Engineer: The target is a bacterial Archease domain-containing protein: MKKEFELLAHTADIKLRVYAQDRAELLRHALMGMFQSVRPQVPGCVVKEGRVLCSHLPISREVAVQSPDFEALLVDFLSEALYLSDVHNEAYFDATIHELDEKHVRATLRGAAITGFEVTEIKAVTYHDLVVRQELDGSWLAEIVFDI

The starting minibinder is: VTAAEAQRLSDGLKGDRDRLAERVAAAGAPKNSLLHKKIYFALNKLINAFQYVMRNRIREQERRRRQ

A model of the two together, with the target as the first chain:
């Protein structure tokens, strides 16, 4: 009896922990971590120590997101970036936060065109085991699970 | 909507999303590529709305238990 191949159902996750001094930095670092976690293939950029490093980020994408609270805002911000990435075949490695409160962010994403991803593709940003908190010293921490 | 209802609805929608992606990949041709991407991410939004509801119901229940 010879089996040539088999499709297996599996669930795999990427879990990201994010550190920041404030909420704007938390959003920026979460965005950076999300796209670095899948190692996008970017022509003209180098990979150093597991990070994609680009001397120039020629792509700019505007985002504006409204959500019921800051935890939802983090999830919705990353979800919008993931959507733009999929539609335009781009990855984003920086952001400028123009406006931010508990329920709203307006930002410019910075990135580059991609030819694919080296590791895997993210299906969705999830609420699974989501942690978003401000520490006693005023700094911020988040933990985010991506569905792959 | 209860936490259990939200869980069940979000699980069903994840299945629908993944089946859509499989059918698009099997078709091979890039027909309505933007439209199916919009549908895919609309499903992600809806899944997350139910997960948000579920999370809030569970946290409210836990908070009351600790009082």
């Amino acid at each position: 009896m010879k089996k040539e191949f088999e499709l297996l159902a599996h669930t795999a996750d990427i879990k990201l922990r994010v550190y920041a001094q404030d909420r704007a930095e938390l959003l920026r670092h979460a965005l950076m971590g999300m796209f670095q976690s899948v190692r996008p293939q970017v022509p003209g950029c180098v990979v150093k120590e597991g990070r994609v490093l680009c001397s120039h980020l020629p792509i700019s994408r505007e985002v504006a997101v409204q959500s019921p609270d800051f935890e939802a805002l983090l999830v919705d911000f990353l979800s919008e970036a993931l959507y733009l990435s999929d539609v335009h075949n781009e990855a984003y490695f920086d952001a400028t936060i123009h406006e931010l409160d508990e329920k709203h962010v307006r930002a410019t994403l910075r990135g580059a065109a991609i030819t694919g991803f080296e590791v895997t593709e993210i299906k969705a940003v999830t609420y699974h085991d989501l942690v978003v908190r401000q520490e006693l010293d005023g700094s911020w921490l988040a933990e985010i699970v991506f569905d792959i | 909507v209860t936490a259990a209802e939200a869980q069940r609805l979000s699980d069903g929608l994840k299945g629908d999303r993944d089946r859509l992606a499989e059918r698009v990949a099997a078709a091979g041709a890039p027909k309505n590529s933007l439209l199916h991407k919009k549908i895919y991410f609309a499903l992600n939004k809806l899944i997350n709305a139910f997960q948000y509801v579920m999370r809030n119901r569970i946290r409210e229940q836990e908070r009351r238990r600790r009082q």

Analyst: Every structure and effect on binding here is computed, not measured.

Engineer: Suppose the binder carries R17Q, L34E and Q51E. Does it bind more poorly?

Analyst: Yes, far more poorly in the prediction. On binder helix 1, Q17 gives up arginine's salt bridge to target D147, and D18 loses its own to target K123. On helix 2, E34 leaves target V87, probably a poor partner for a charge, while E51 stays against target Y127.

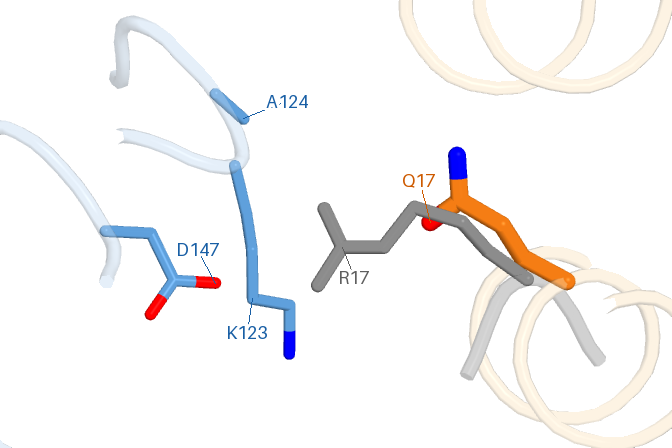
R17Q near target K123 and D147, with the old side chain gray, the new orange and target residues blue. Only one of the repeated predictions is pictured each time, with dashes for its possible hydrogen bonds; the text goes by what most predictions agree on, which may be fewer bonds.

Engineer: True or false: D18W, Y40D and Y52W weaken the binder.

Analyst: True, predicted binding weakens. W18 and D40 both lose target K123, and the binder's R17 loses target D147. W52 keeps tyrosine's hydrogen bond to target D69 but no longer reaches A72 beside it.

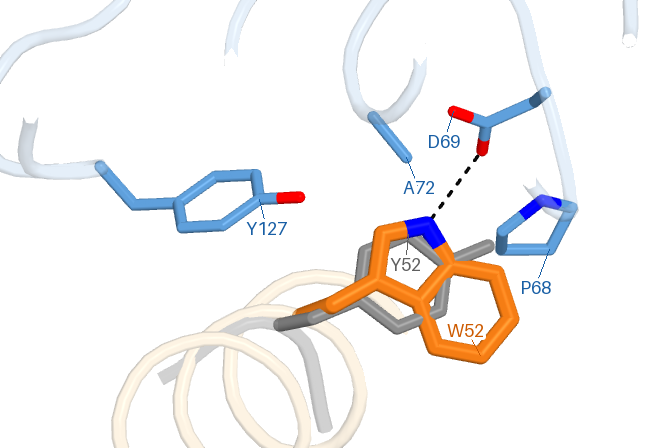
Y52W with target P68, D69, A72 and Y127.

Engineer: How would binding shift with Q7R, K14R and F41H?

Analyst: It is predicted to strengthen, so this variant becomes the parent. R14 forms a salt bridge to target D147 that lysine lacked. H41 keeps phenylalanine's packing against target L82, Y83 and D86, and its polar ring adds a hydrogen bond to D86. R7 makes no lasting contact. Either new bond could explain the gain.

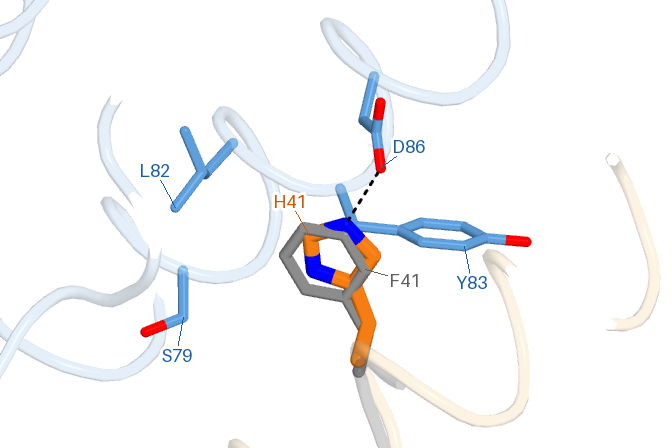
F41H with target L82, Y83 and D86.

Engineer: Are K37E, Y40F and R59I deleterious?

Analyst: Yes, severely, as modelled. E37 replaces a salt bridge to target D86 with likely repulsion, and the binder's H41 loses that aspartate too. F40 leaves target K123, and I59 cannot replace arginine's pairing with target E71.

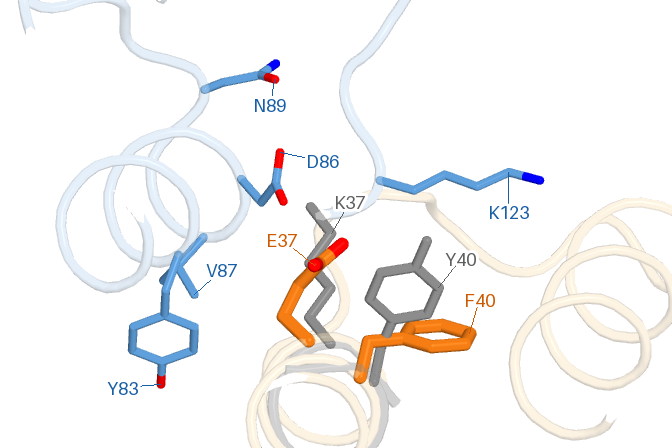
K37E and Y40F with target D86, V87 and K123.

Engineer: What's the verdict on Y40H, Y52H and R59T?

Analyst: Unfavorable: weaker predicted binding. H40 gains a hydrogen bond to the backbone of target K123, but the smaller H52 loses target A72, and T59 drops the salt bridge to target E71. The binder's K37 also loses its salt bridge.

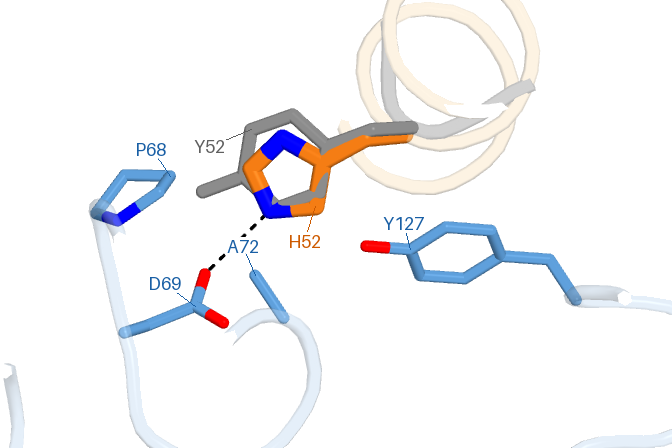
Y52H with target P68, D69, A72 and Y127.

Engineer: Suppose L34M, K38E, Y40I and R55F are present. Is it a poorer binder?

Analyst: Yes, a much poorer one computationally. M34 and E38 keep their target partners, V87 and Y83, but I40 loses target K123. F55 offers only packing where arginine had a salt bridge to target E71 and a hydrogen bond to the target's L130 backbone. The binder's H41 also loses target D86.

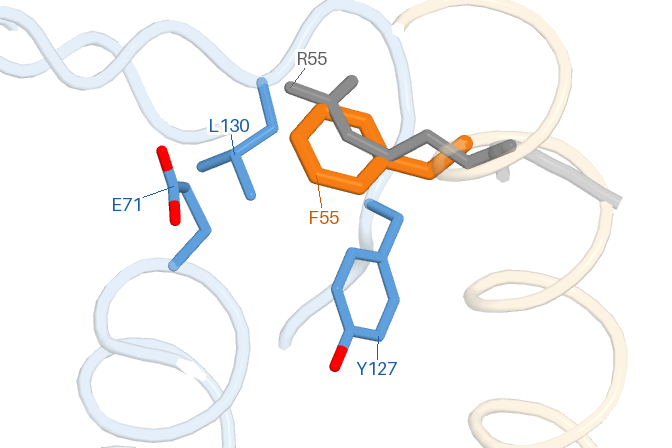
R55F with target E71, Y127 and L130.

Engineer: True or false: R14K, Q51Y and Y52K make binding weaker.

Analyst: True, much weaker in the model. Returning to K14 removes a salt bridge to target D147, perhaps because lysine has less reach. Y51 still lies against target Y127. K52 finds target D76 but abandons P68, D69 and A72, which suited a broad ring.

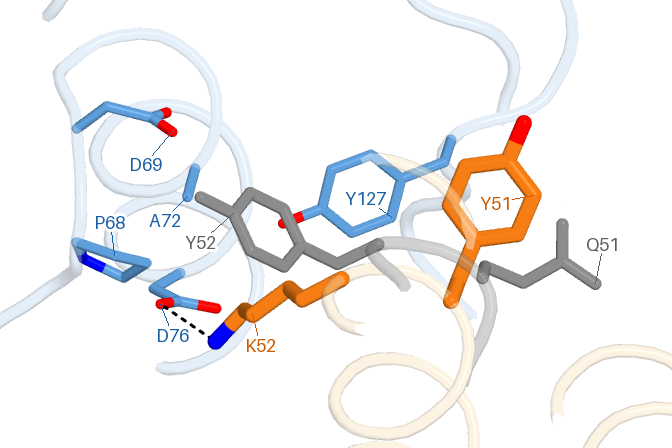
Y52K and Q51Y with target D69, D76 and Y127.

Engineer: How would binding respond to R17Y, D18S, K37R and N48V?

Analyst: It is expected to weaken sharply. No reliable complex emerges, so the new contacts are unknown. The edits remove the side chains that paired with target D147 and K123, and valine cannot supply asparagine's hydrogen bond to the target's V125 backbone.

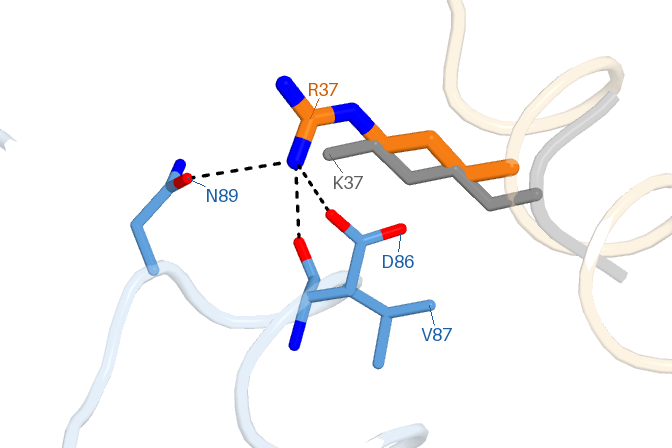
K37R with target D86, V87 and N89.

Engineer: Are R17Y, K37R, Y40N and Y52K deleterious?

Analyst: Yes, predicted to be strongly so, again without a trustworthy placement. The parent's Y40 and Y52 rings rested against target K123 and the P68 patch, and both are gone. R37 conserves charge, but its own effect cannot be separated.

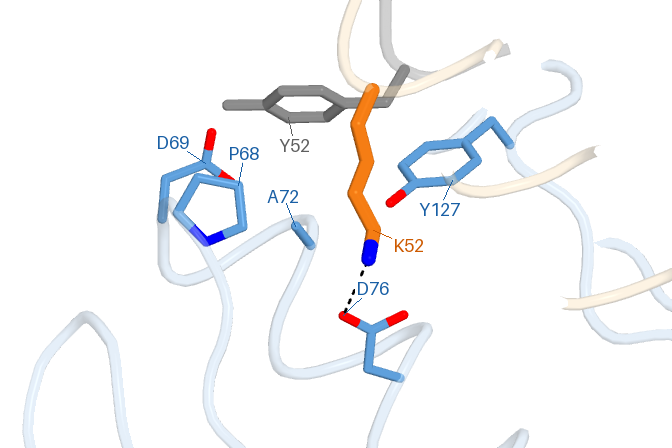
Y52K with target P68, D69 and Y127.

Engineer: What's the verdict on K37Y, N48V, Q51W and R59Y?

Analyst: Unfavorable: far weaker predicted binding, with the binder's position uncertain. The positive charges facing target D86 and E71 disappear, as does the amide bonding to target V125. Added bulk apparently cannot compensate.

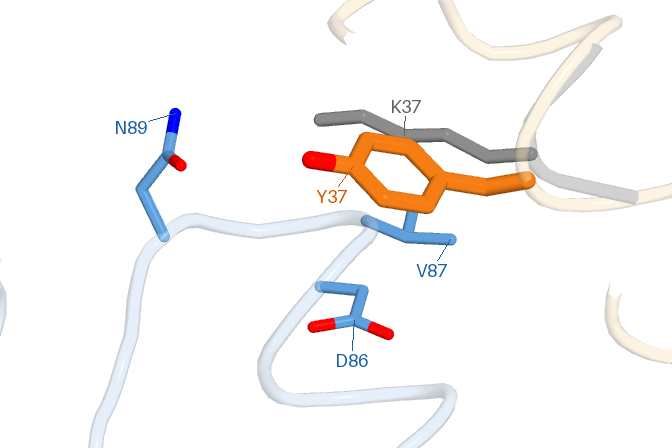
K37Y with target D86, V87 and N89.

Engineer: Suppose we have K38G, N48F, Q51R and R55L. Does the binder become poorer?

Analyst: Yes, far poorer by prediction, with no dependable arrangement to inspect. Glycine removes the side chain against target Y83 and may loosen helix 2. F48 and L55 lack the polar groups that held the target backbone at V125 and L130.

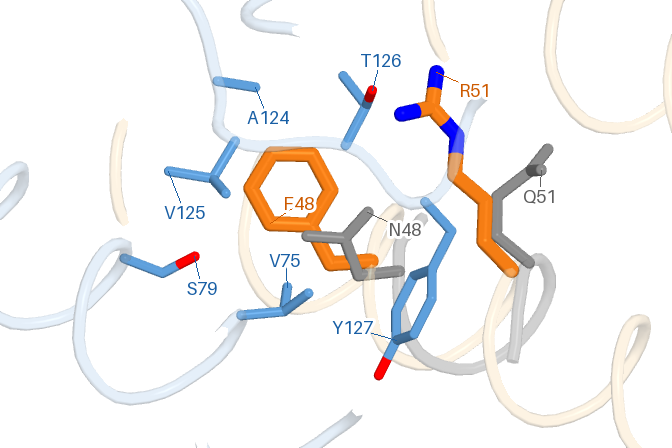
N48F and Q51R, laid onto the parent's pose, with target V125, T126 and Y127.

Engineer: True or false: R17Q, K37H, N44Q and R59H weaken binding.

Analyst: True, the computed loss is large. Q17 and H59 lose salt bridges to target D147 and E71, while H37 still touches target D86 without one. The longer Q44 trades a hydrogen bond to the target's K123 backbone for packing against A124.

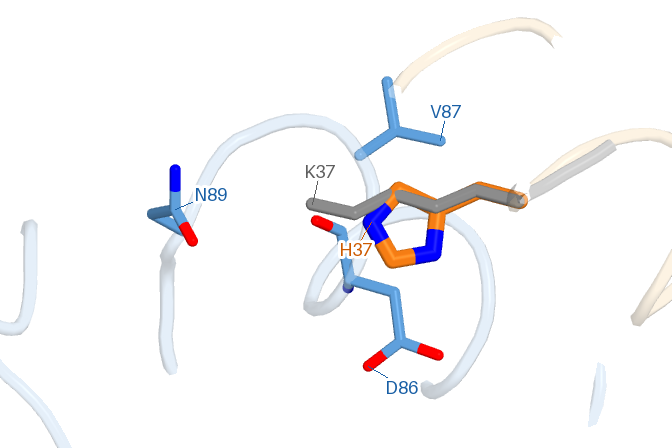
K37H with target D86, V87 and N89.

Engineer: How would binding shift with A21M, Y40H, A49R and Q51E?

Analyst: It is predicted to strengthen, making this the new parent. E51 adds a hydrogen bond to the backbone of target Y127, H40 stays against target K123, and M21 and R49 make no lasting contact. The binder's R7 now bonds to target H128, and R14 leans on target T126. These gains may outweigh the lost K37 salt bridge and H41 hydrogen bond to target D86. Y40H and Q51E each appeared in weaker variants, so context seems to matter.

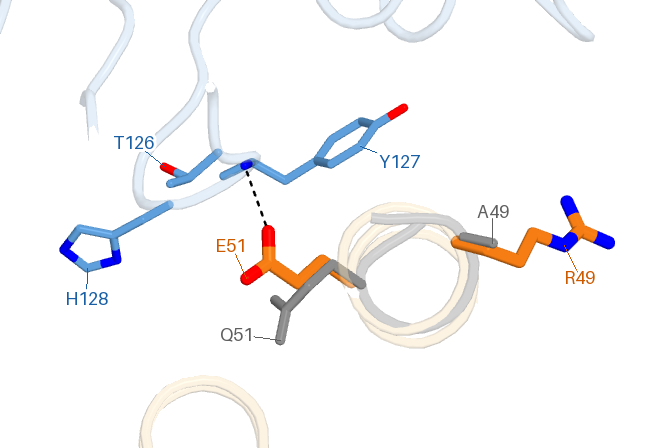
Q51E and A49R with target T126, Y127 and H128.

Engineer: Are K38T, H41F, N44D and E51F deleterious?

Analyst: Yes, heavily, in the prediction. T38 and F41 still meet target Y83, but D44 and F51 lose hydrogen bonds to the target backbone at K123 and Y127. Unlike asparagine, aspartate normally cannot donate to a backbone carbonyl.

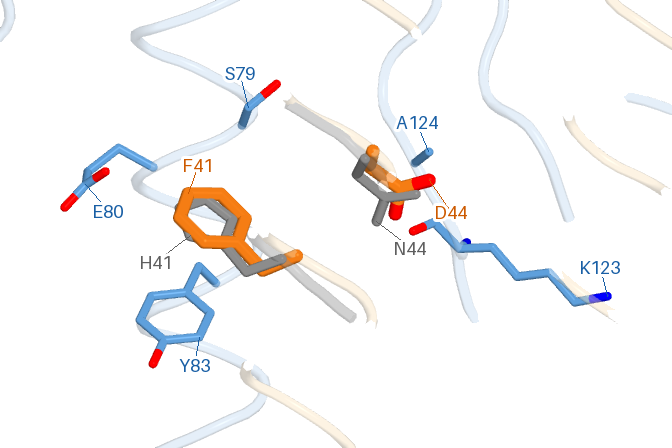
H41F and N44D with target Y83, K123 and A124.

Engineer: What's the verdict on E51L, Y52F and R55K?

Analyst: Unfavorable: much weaker modelled binding. L51 loses the hydrogen bond to target Y127, and F52, lacking a hydroxyl, loses the one to target D69. K55 pairs with target D69 and E71 but releases the L130 backbone, suggesting that charge alone is insufficient here.

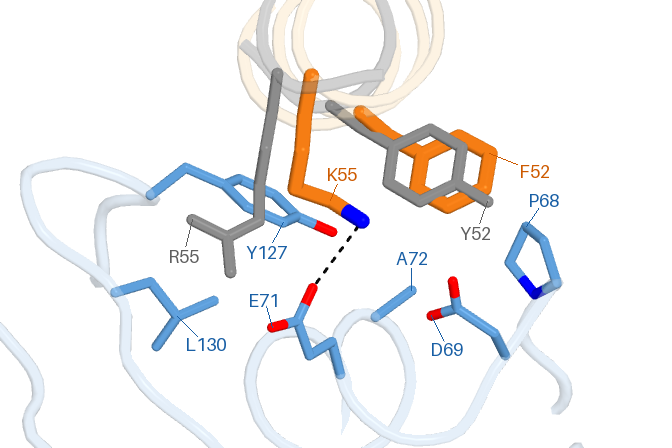
Y52F and R55K with target D69, E71 and L130.

Engineer: Suppose R7Y, R14Y, E51A and Y52N are present. Is the binder poorer?

Analyst: Yes, it is predicted to be poorer. Y7 loses target H128, Y14 loses target D147, and A51 loses the bond to target Y127. N52 keeps a hydrogen bond to target D69 but not the ring's packing against P68 and A72.

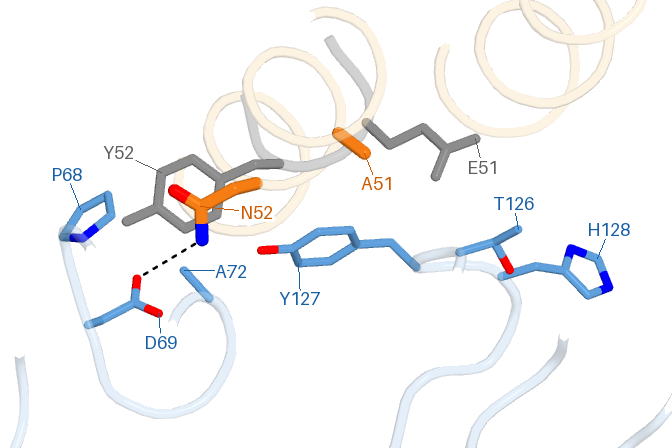
Y52N and E51A with target P68, D69, A72 and Y127.

Engineer: True or false: R14L, R17F and L34F weaken the binder.

Analyst: True, predicted binding falls steeply. F34 stays against target V87, but hydrophobic L14 and F17 forfeit both salt bridges to target D147, and the binder's D18 loses target K123. Bridges gained by the binder's K37 and R49 apparently do not compensate.

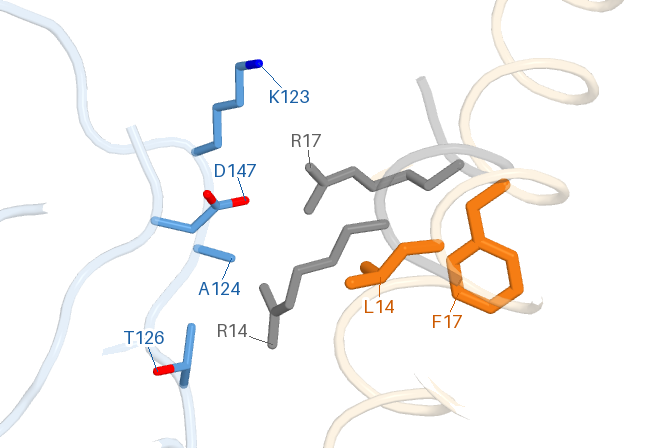
R14L and R17F with target K123, T126 and D147.

Engineer: Which design is best overall?

Analyst: The one carrying Q7R, K14R, A21M, Y40H, F41H, A49R and Q51E, which has a confidently modelled interface and better predicted binding than the start: VTAAEARRLSDGLRGDRDRLMERVAAAGAPKNSLLHKKIHHALNKLINRFEYVMRNRIREQERRRRQ

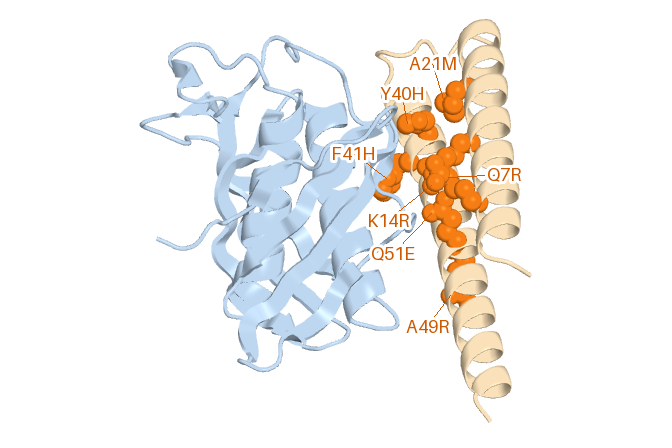
The final complex, with the target pale blue, the binder pale orange and changed side chains as orange spheres.

Engineer: What does this target want from a binder?

Analyst: Edits always came in groups, so individual preferences are inferences. On binder helix 1, the predictions favor arginines at 14 and 17 for target D147, aspartate at 18 for target K123, and arginine at 7 for target H128.

On helix 2, they favor N44, N48, E51 and R55 hydrogen bonding along the target backbone from K123 to L130, with R55 and R59 pairing with target E71. Tyrosine at 52 provides both a ring for target P68, A72 and Y127 and a hydroxyl for D69. Binder L34, K37, K38 and H41 cover the target helix bearing Y83, D86 and V87, while histidine or tyrosine at 40 rests against target K123.

They argue against an acid facing target D86, against removing the arginines, and against trading these hydrogen bonds for hydrophobic bulk.